# A nanobody against a Streptomyces anti-sigma factor antagonist

The starting design was a 126-residue nanobody that sat across a strand and a helix of its target, an anti-sigma factor antagonist from Streptomyces. Every structure and binding outcome described here was computed rather than measured.

Target sequence: MSTSRFMIESVGADRVLVLRGELDIEAGPWLACAAEDAVEQGWDRLVLDCRQVSFCDSSGLNTLLRLRAVTSRAGVPLVLADPPRSMRHVLRITETDRVLTLTDTLEEALGRRPEEASDSPEPGA

Starting design: EVQLVESGGGLVQPGGSLRLSCAASGRTFSIELMAWYRQAPGKGRELVAGMASGGDIAYADSVKGRFTISRDNAKNTLYLQMNSLRPEDTAVYYCAARLKDPDGGGYRPRSGFDYWGQGTLVTVSS

Modelled complex:
């Protein structure tokens, strides 16, 4: 029984948190730590790899919204990559998909460059 | 209040093994997450592995397959078994504990942990 529920990776300047299983109250502390660590360590973006998520309840949703608040305050984009159909449904019926950034694939999430495609204008002299 | 006491650090050759222990005391029933962090010279602090009170485990990719986290609930002790050690594993290893937040809401600026141990040095060198 050595199966981990979370794995933490670095891909370029992105911090990737690989989620497995249920996004419920037990996931909260880990997600909070990952977001706070990404902010403290200065990663360009936090990507949640959702491909292996099996279930998401109200505690999981609340945690995702808190992560967005933490990362948004620090200018670290949060991206949910490739959530399965059941998770997408929960995000849609709760309208959480309107405030979170989702991508259809992990490759899409990692292919976007925040610095190259930044909407933040840099004022000209 | 929670106290964390680490042990098991030392000098070991590449390929060797060490087992770290973190004994927790005090209000241990309030702990929802315990973790091992490490900090190598000139680098930032890095999460190595952690375990939630419900048993959920996380590993950094750099240690997956070489390190194993485990817990003795009767002793309130978290362990880190470190195998196949490499020079890049050289660091001060810290134990940390996060308490449940029954009335709070919000951001914890120290990577989400309320209590930290003093650290134990692990040196991997030939």
């Amino acid at each position: 029984m050595s199966t981990s529920r979370f794995m933490i990776e670095s891909v370029g300047a992105d911090r990737v948190l690989v989620l497995r299983g249920e996004l419920d109250i037990e996931a909260g502390p880990w997600l909070a730590c990952a977001a706070e660590d990404a902010v403290e360590q200065g990663w360009d973006r936090l990507v949640l790899d959702c491909r292996q998520v099996s279930f998401c309840d109200s505690s999981g949703l609340n945690t995702l919204l808190r992560l967005r608040a933490v990362t948004s305050r620090a200018g670290v984009p949060l991206v949910l990559a490739d959530p399965p159909r059941s998770m997408r449904h929960v995000l849609r019926i709760t309208e959480t998909d309107r405030v979170l950034t989702l991508t259809d694939t992990l490759e899409e999430a990692l292919g976007r460059r925040p610095e190259e495609a930044s909407d933040s204008p840099e004022p000209g002299a | 209040e929670v106290q964390l006491v680490e042990s098991g650090g030392g000098l070991v050759q590449p390929g060797g093994s060490l087992r770290l222990s973190c004994a927790a005391s005090g209000r241990t029933f309030s702990i929802e997450l315990m973790a091992w962090y490490r900090q190598a010279p000139g680098k930032g602090r890095e999460l190595v592995a952690g375990m939630a009170s419900g048993g959920d485990i996380a590993y950094a990719d750099s240690v997956k397959g070489r390190f194993t986290i485990s817990r003795d609930n009767a002793k309130n002790t978290l362990y880190l078994q470190m195998n196949s050690l490499r020079p890049e594993d050289t660091a001060v290893y810290y134990c940390a504990a996060r308490l449940k937040d029954p009335d709070g809401g919000g951001y914890r600026p120290r990577s989400g942990f309320d209590y930290w141990g003093q650290g134990t040095l692990v040196t991997v060198s030939s």

Residues are numbered sequentially along each chain, not by an antibody scheme. The binder's CDR2 paired backbone to backbone with the target around F6 and I8, while CDR1 rested against P29, W30 and C33 on the target's helix. CDR3 reached along that helix from C33 toward the acidic E36 and E40.

Each substitution was made in the working design, meaning the best one so far.

## CDR3 beside the acidic patch

As a variant of the starting design, P109R was a stronger predicted binder, and it became the working design. The proline had grazed target E40, whereas the arginine grazed target E36, and binder Y107 lost its packing there. A positive charge plausibly suited this acidic surface, though such faint contacts did not establish the reason.

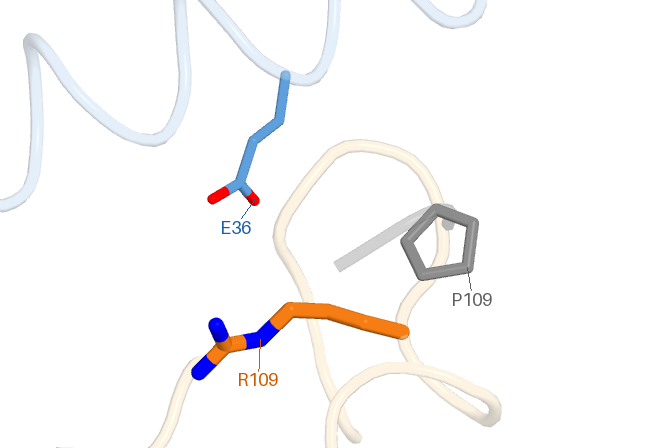
P109R near target E36, with the old binder laid onto the new pose, the old side chain gray, the new one orange and the target residue blue. Here and below, any dashes link polar atoms that lie close in one sampled model; the text follows the consensus of the predictions, so the two can differ.

## Around target W30 and C33

When A52V was modeled, the complex was destabilized, so alanine stayed. In CDR2, valine turned a glancing contact with target W30 into real packing, and binder L47 and I57 gained contacts with target W30 and S2, respectively. Those gains did not explain the result: more contact need not mean a better fit.

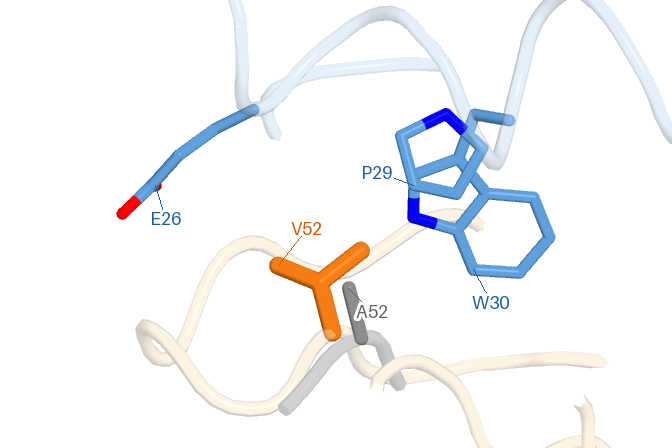
A52V with target E26, P29 and W30.

As for F113Y, the nanobody ended up binding far worse in the prediction. The CDR3 phenylalanine had rested against target C33, but with tyrosine the binder could not be placed reliably. Tyrosine adds only a hydroxyl, which suggests that this spot lacked either the room or a hydrogen-bond partner for it.

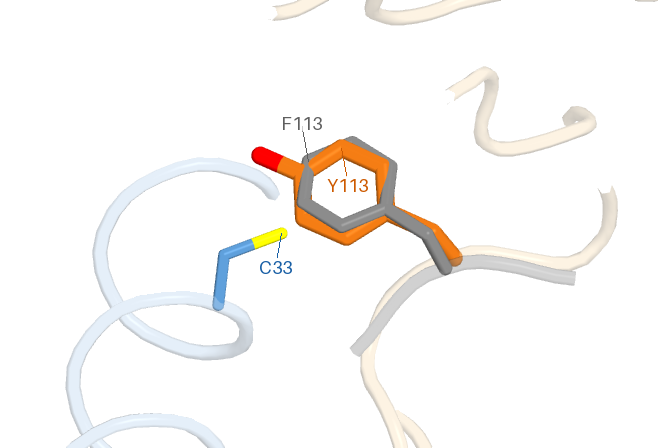
F113Y with target C33.

Relative to the working design, L33Y made the nanobody a far poorer predicted binder. The CDR1 leucine had lain against target W30 and C33, and the variant had no dependable binding arrangement. A large, rigid ring may have been too much for a space that suited leucine. Both L33 and F113 were retained.

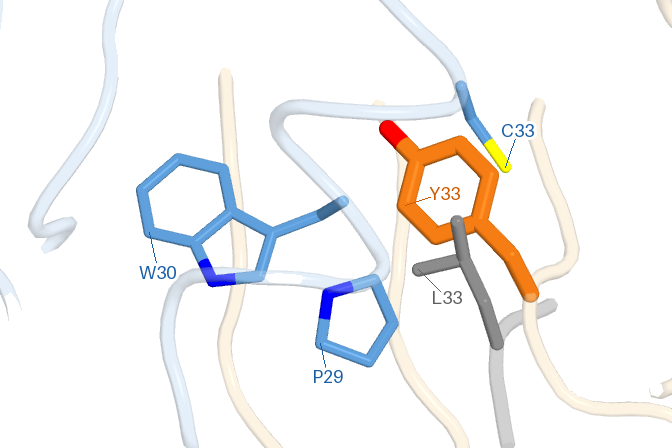
L33Y with target P29, W30 and C33.

## CDR2 along the target's strand

Once I57T was introduced, the modeled binder became neither tighter nor weaker, and isoleucine was kept. It had made hydrogen bonds involving the backbone with target S4, R5 and F6, while threonine only brushed those residues and W30. The sparser contacts did not explain the tie, but this position evidently tolerated either β-branched side chain.

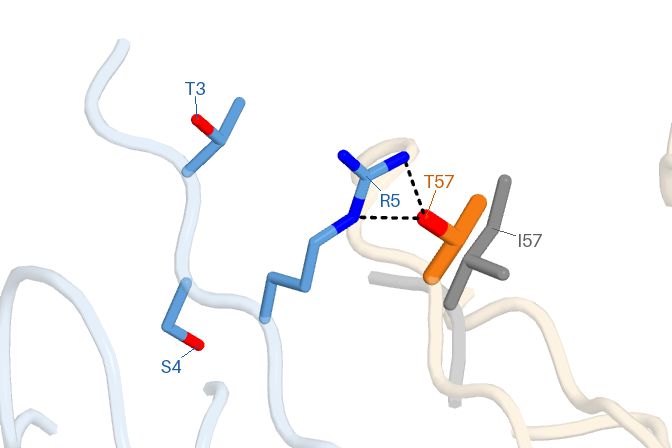
I57T with target T3, S4 and R5.

I'd call A58I a big winner for predicted binding, and it was carried forward. Alanine had touched target F6 and W30, and isoleucine kept those contacts while reaching M7 and I8. The larger side chain probably filled hydrophobic space between the target's strand and helix. Elsewhere, binder R109 gained a salt bridge to target E36 and binder F113 met target W30, although binder S111 lost its hydrogen bond to target E40.

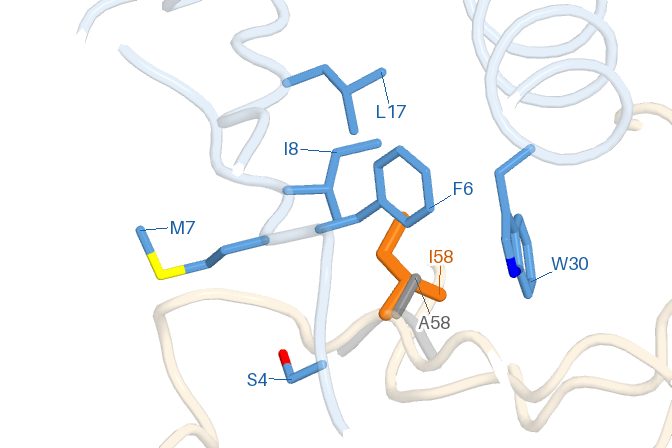
A58I with target F6, M7, I8, L17 and W30.

As a variant of this new working design, D56S was a weaker predicted binder and was set aside. Aspartate had formed a salt bridge with target R5, despite lying near the negatively charged target E26. Serine hydrogen-bonded to E26 and W30 but gave up the bridge, and binder F113 lost its contact with target W30. The charge pair was apparently worth more than the new hydrogen bonds.

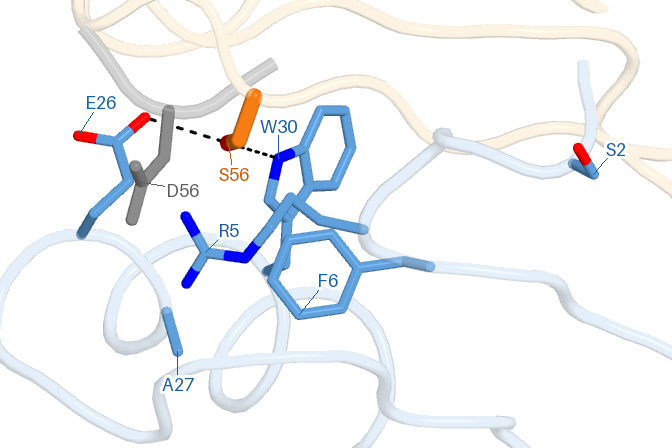
D56S with target R5, F6, E26 and W30.

When I58Y was modeled, the complex was greatly destabilized, and I58 remained. Isoleucine had nestled among target F6, M7, I8 and W30, whereas tyrosine left the binder's placement uncertain. Taken with the alanine result, this suggested a pocket of limited size, underfilled by a methyl group and unable to take a bulky ring with a polar tip.

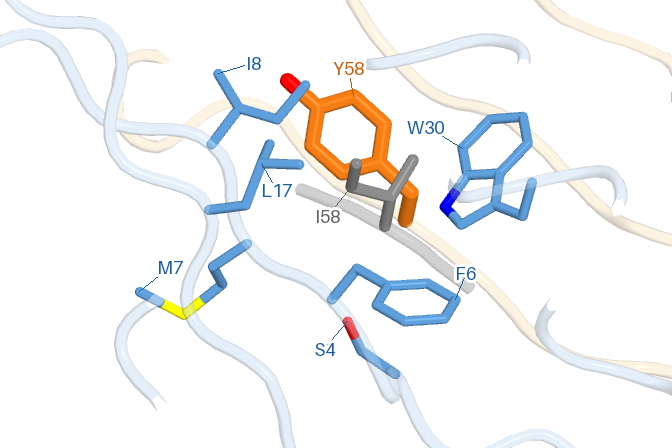
I58Y with target F6, M7, I8, L17 and W30.

## The CDR3 and CDR2 flanks

As for R109Y, the nanobody ended up with worse predicted binding, so arginine stayed. Its salt bridge to target E36 gave way to a faint tyrosine contact with target E40. Binder R45 and S111 also lost hydrogen bonds to target Q41 and D37, respectively. Arginine had now outdone both proline and tyrosine, pointing to charge as the useful property.

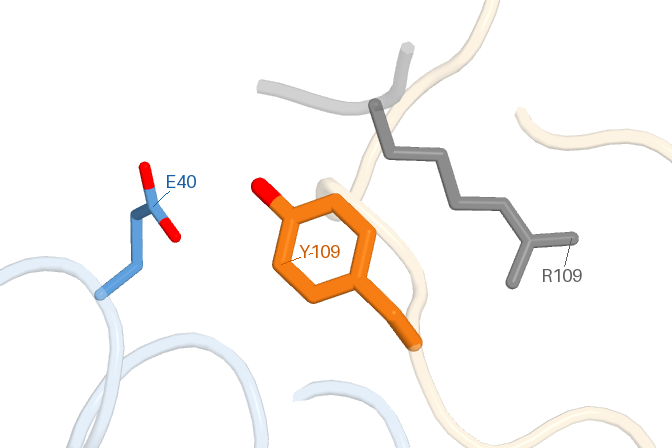
R109Y near target E40, with the old binder laid onto the new pose.

Relative to the working design, Y59V made the nanobody a better predicted binder, and it was adopted. Valine preserved the backbone pairing with target F6 and I8 and added packing against S4 and M7. Binder I58 let go of target M7, while binder R98 gained contact with target C33. Valine favors β-strand conformations, so it may have supported the pairing as well as fitting the neighboring side chains.

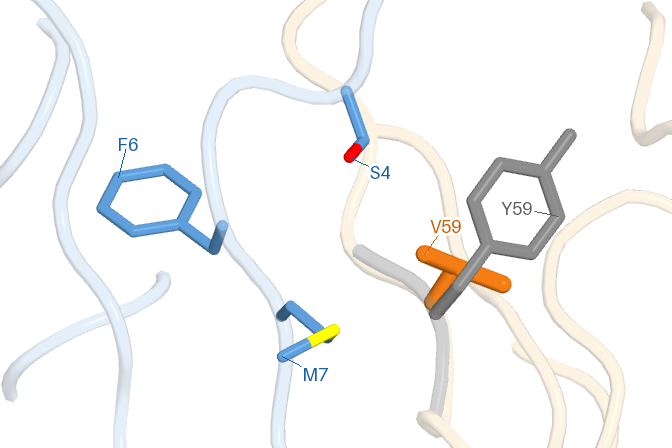
Y59V with target S4, F6 and M7.

Once G104R was introduced, the binder was expected to hold about as tightly as before, and glycine stayed. Neither residue made a lasting contact with the target from this part of CDR3. Extra positive charge seemed to offer little without a partner in reach.

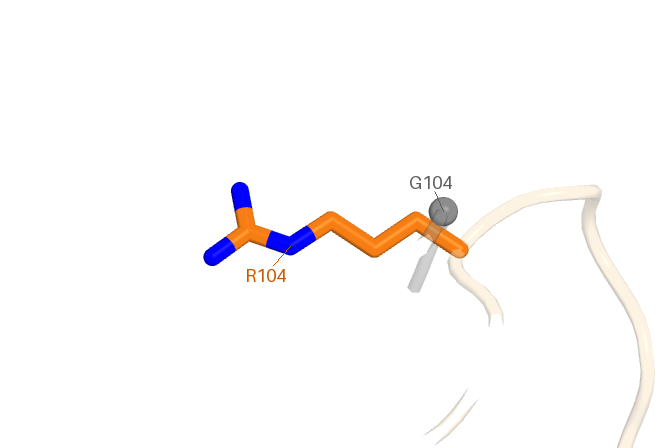
G104R, with no target residue close enough to be drawn.

## CDR1 and CDR3 on the helix

I'd call R98W a heavy loser for predicted binding. The CDR3 arginine had both leaned on target C33 and formed a salt bridge with target E36, and no trustworthy complex emerged with tryptophan. Its broad, neutral ring could not supply the charge and may also have crowded the helix. R98 was kept.

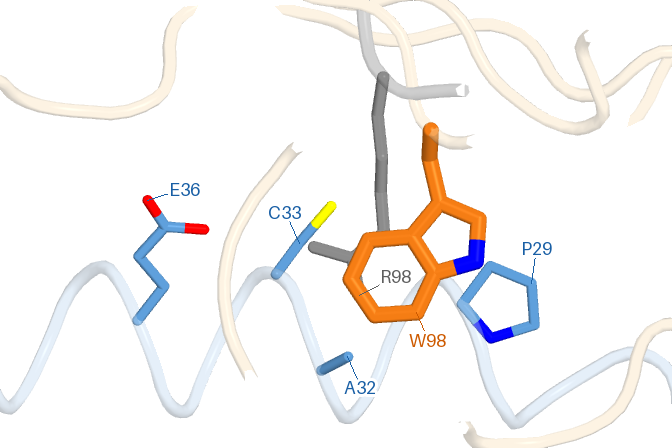
R98W with target P29, A32, C33 and E36.

As a variant of the working design, E32R was a far weaker predicted binder and was dropped. The CDR1 glutamate had sat against target P29, while the arginine design could not be positioned with confidence. Greater length or reversed charge might have been responsible, but the proline contact did not settle the matter.

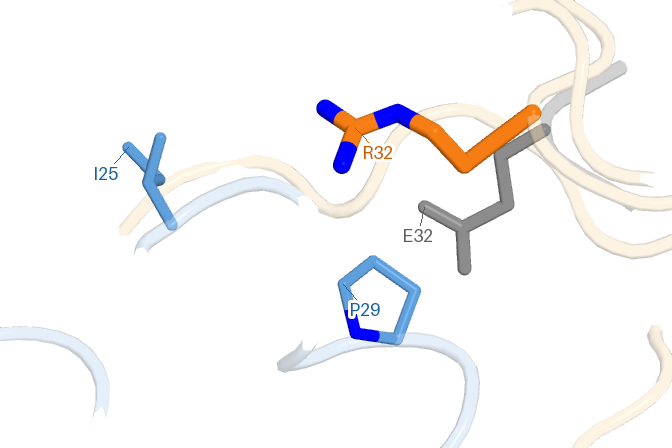
E32R with target I25 and P29.

When R98G was modeled, the complex was severely destabilized, so arginine again stayed. Glycine kept neither the packing against target C33 nor the bridge to target E36. Binder L33, R109 and S111 also lost their respective links to target C33, E36 and D37. New contacts from binder A52, D61 and Y107 did not compensate. Since both a bulkier residue and a minimal one fared badly, arginine's combination of reach and charge probably mattered.

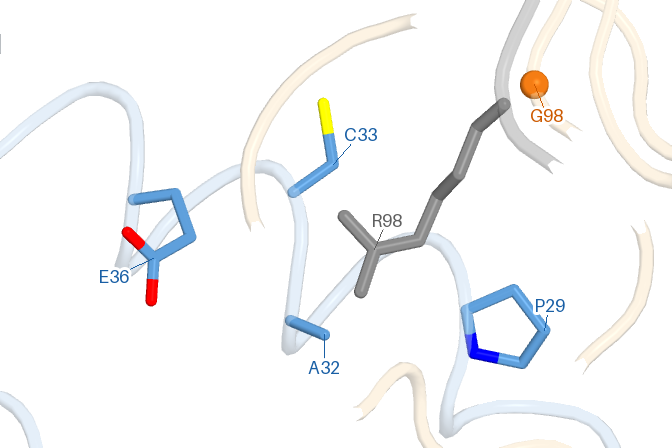
R98G with target P29, A32, C33 and E36.

As for F113K, the nanobody ended up binding far worse in the model, and phenylalanine was retained. Its ring had lain against target W30 and C33, and with lysine there was no convincing placement for the binder. Burying a charge on this nonpolar surface was likely costly, consistent with the poor showing of the more mildly polar tyrosine.

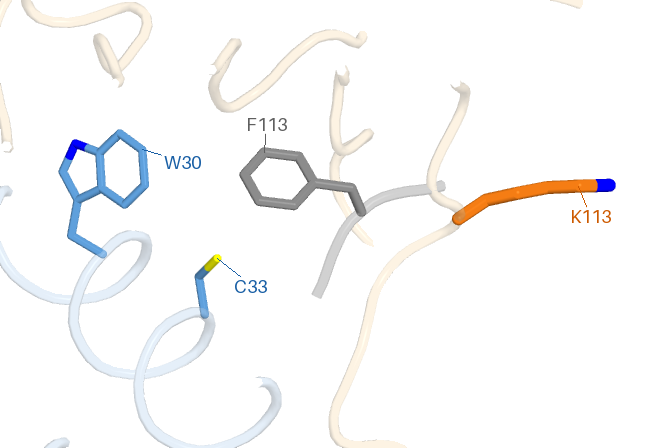
F113K with target W30 and C33.

## The whole interface

The best design overall carried P109R+A58I+Y59V. It was predicted to bind far better than the starting design, with a confidently modeled interface.

Final design: EVQLVESGGGLVQPGGSLRLSCAASGRTFSIELMAWYRQAPGKGRELVAGMASGGDIIVADSVKGRFTISRDNAKNTLYLQMNSLRPEDTAVYYCAARLKDPDGGGYRRRSGFDYWGQGTLVTVSS

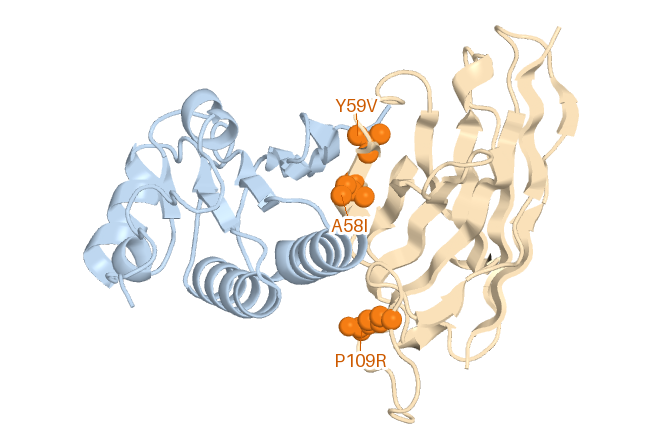
The final complex, with the target pale blue, the binder pale orange and the side chains that differ from the start as orange spheres.

Along the target's strand, the predictions favored CDR2 backbone pairing supported by branched hydrophobic side chains: isoleucine at binder position 58, against target F6, I8 and W30, and valine at 59. Position 57 accepted isoleucine or threonine. Over target W30 and C33, they favored the binder's nonpolar L33 and F113, with a small alanine at 52.

Around that core, they favored charges with specific partners: binder D56 with target R5, and binder R98 and R109 with target E36. Glutamate was also preferred to arginine at binder position 32. The changes to avoid were tyrosine at 33 or 58, a polar or charged group at 113, and any substitution that gave up one of those salt bridges.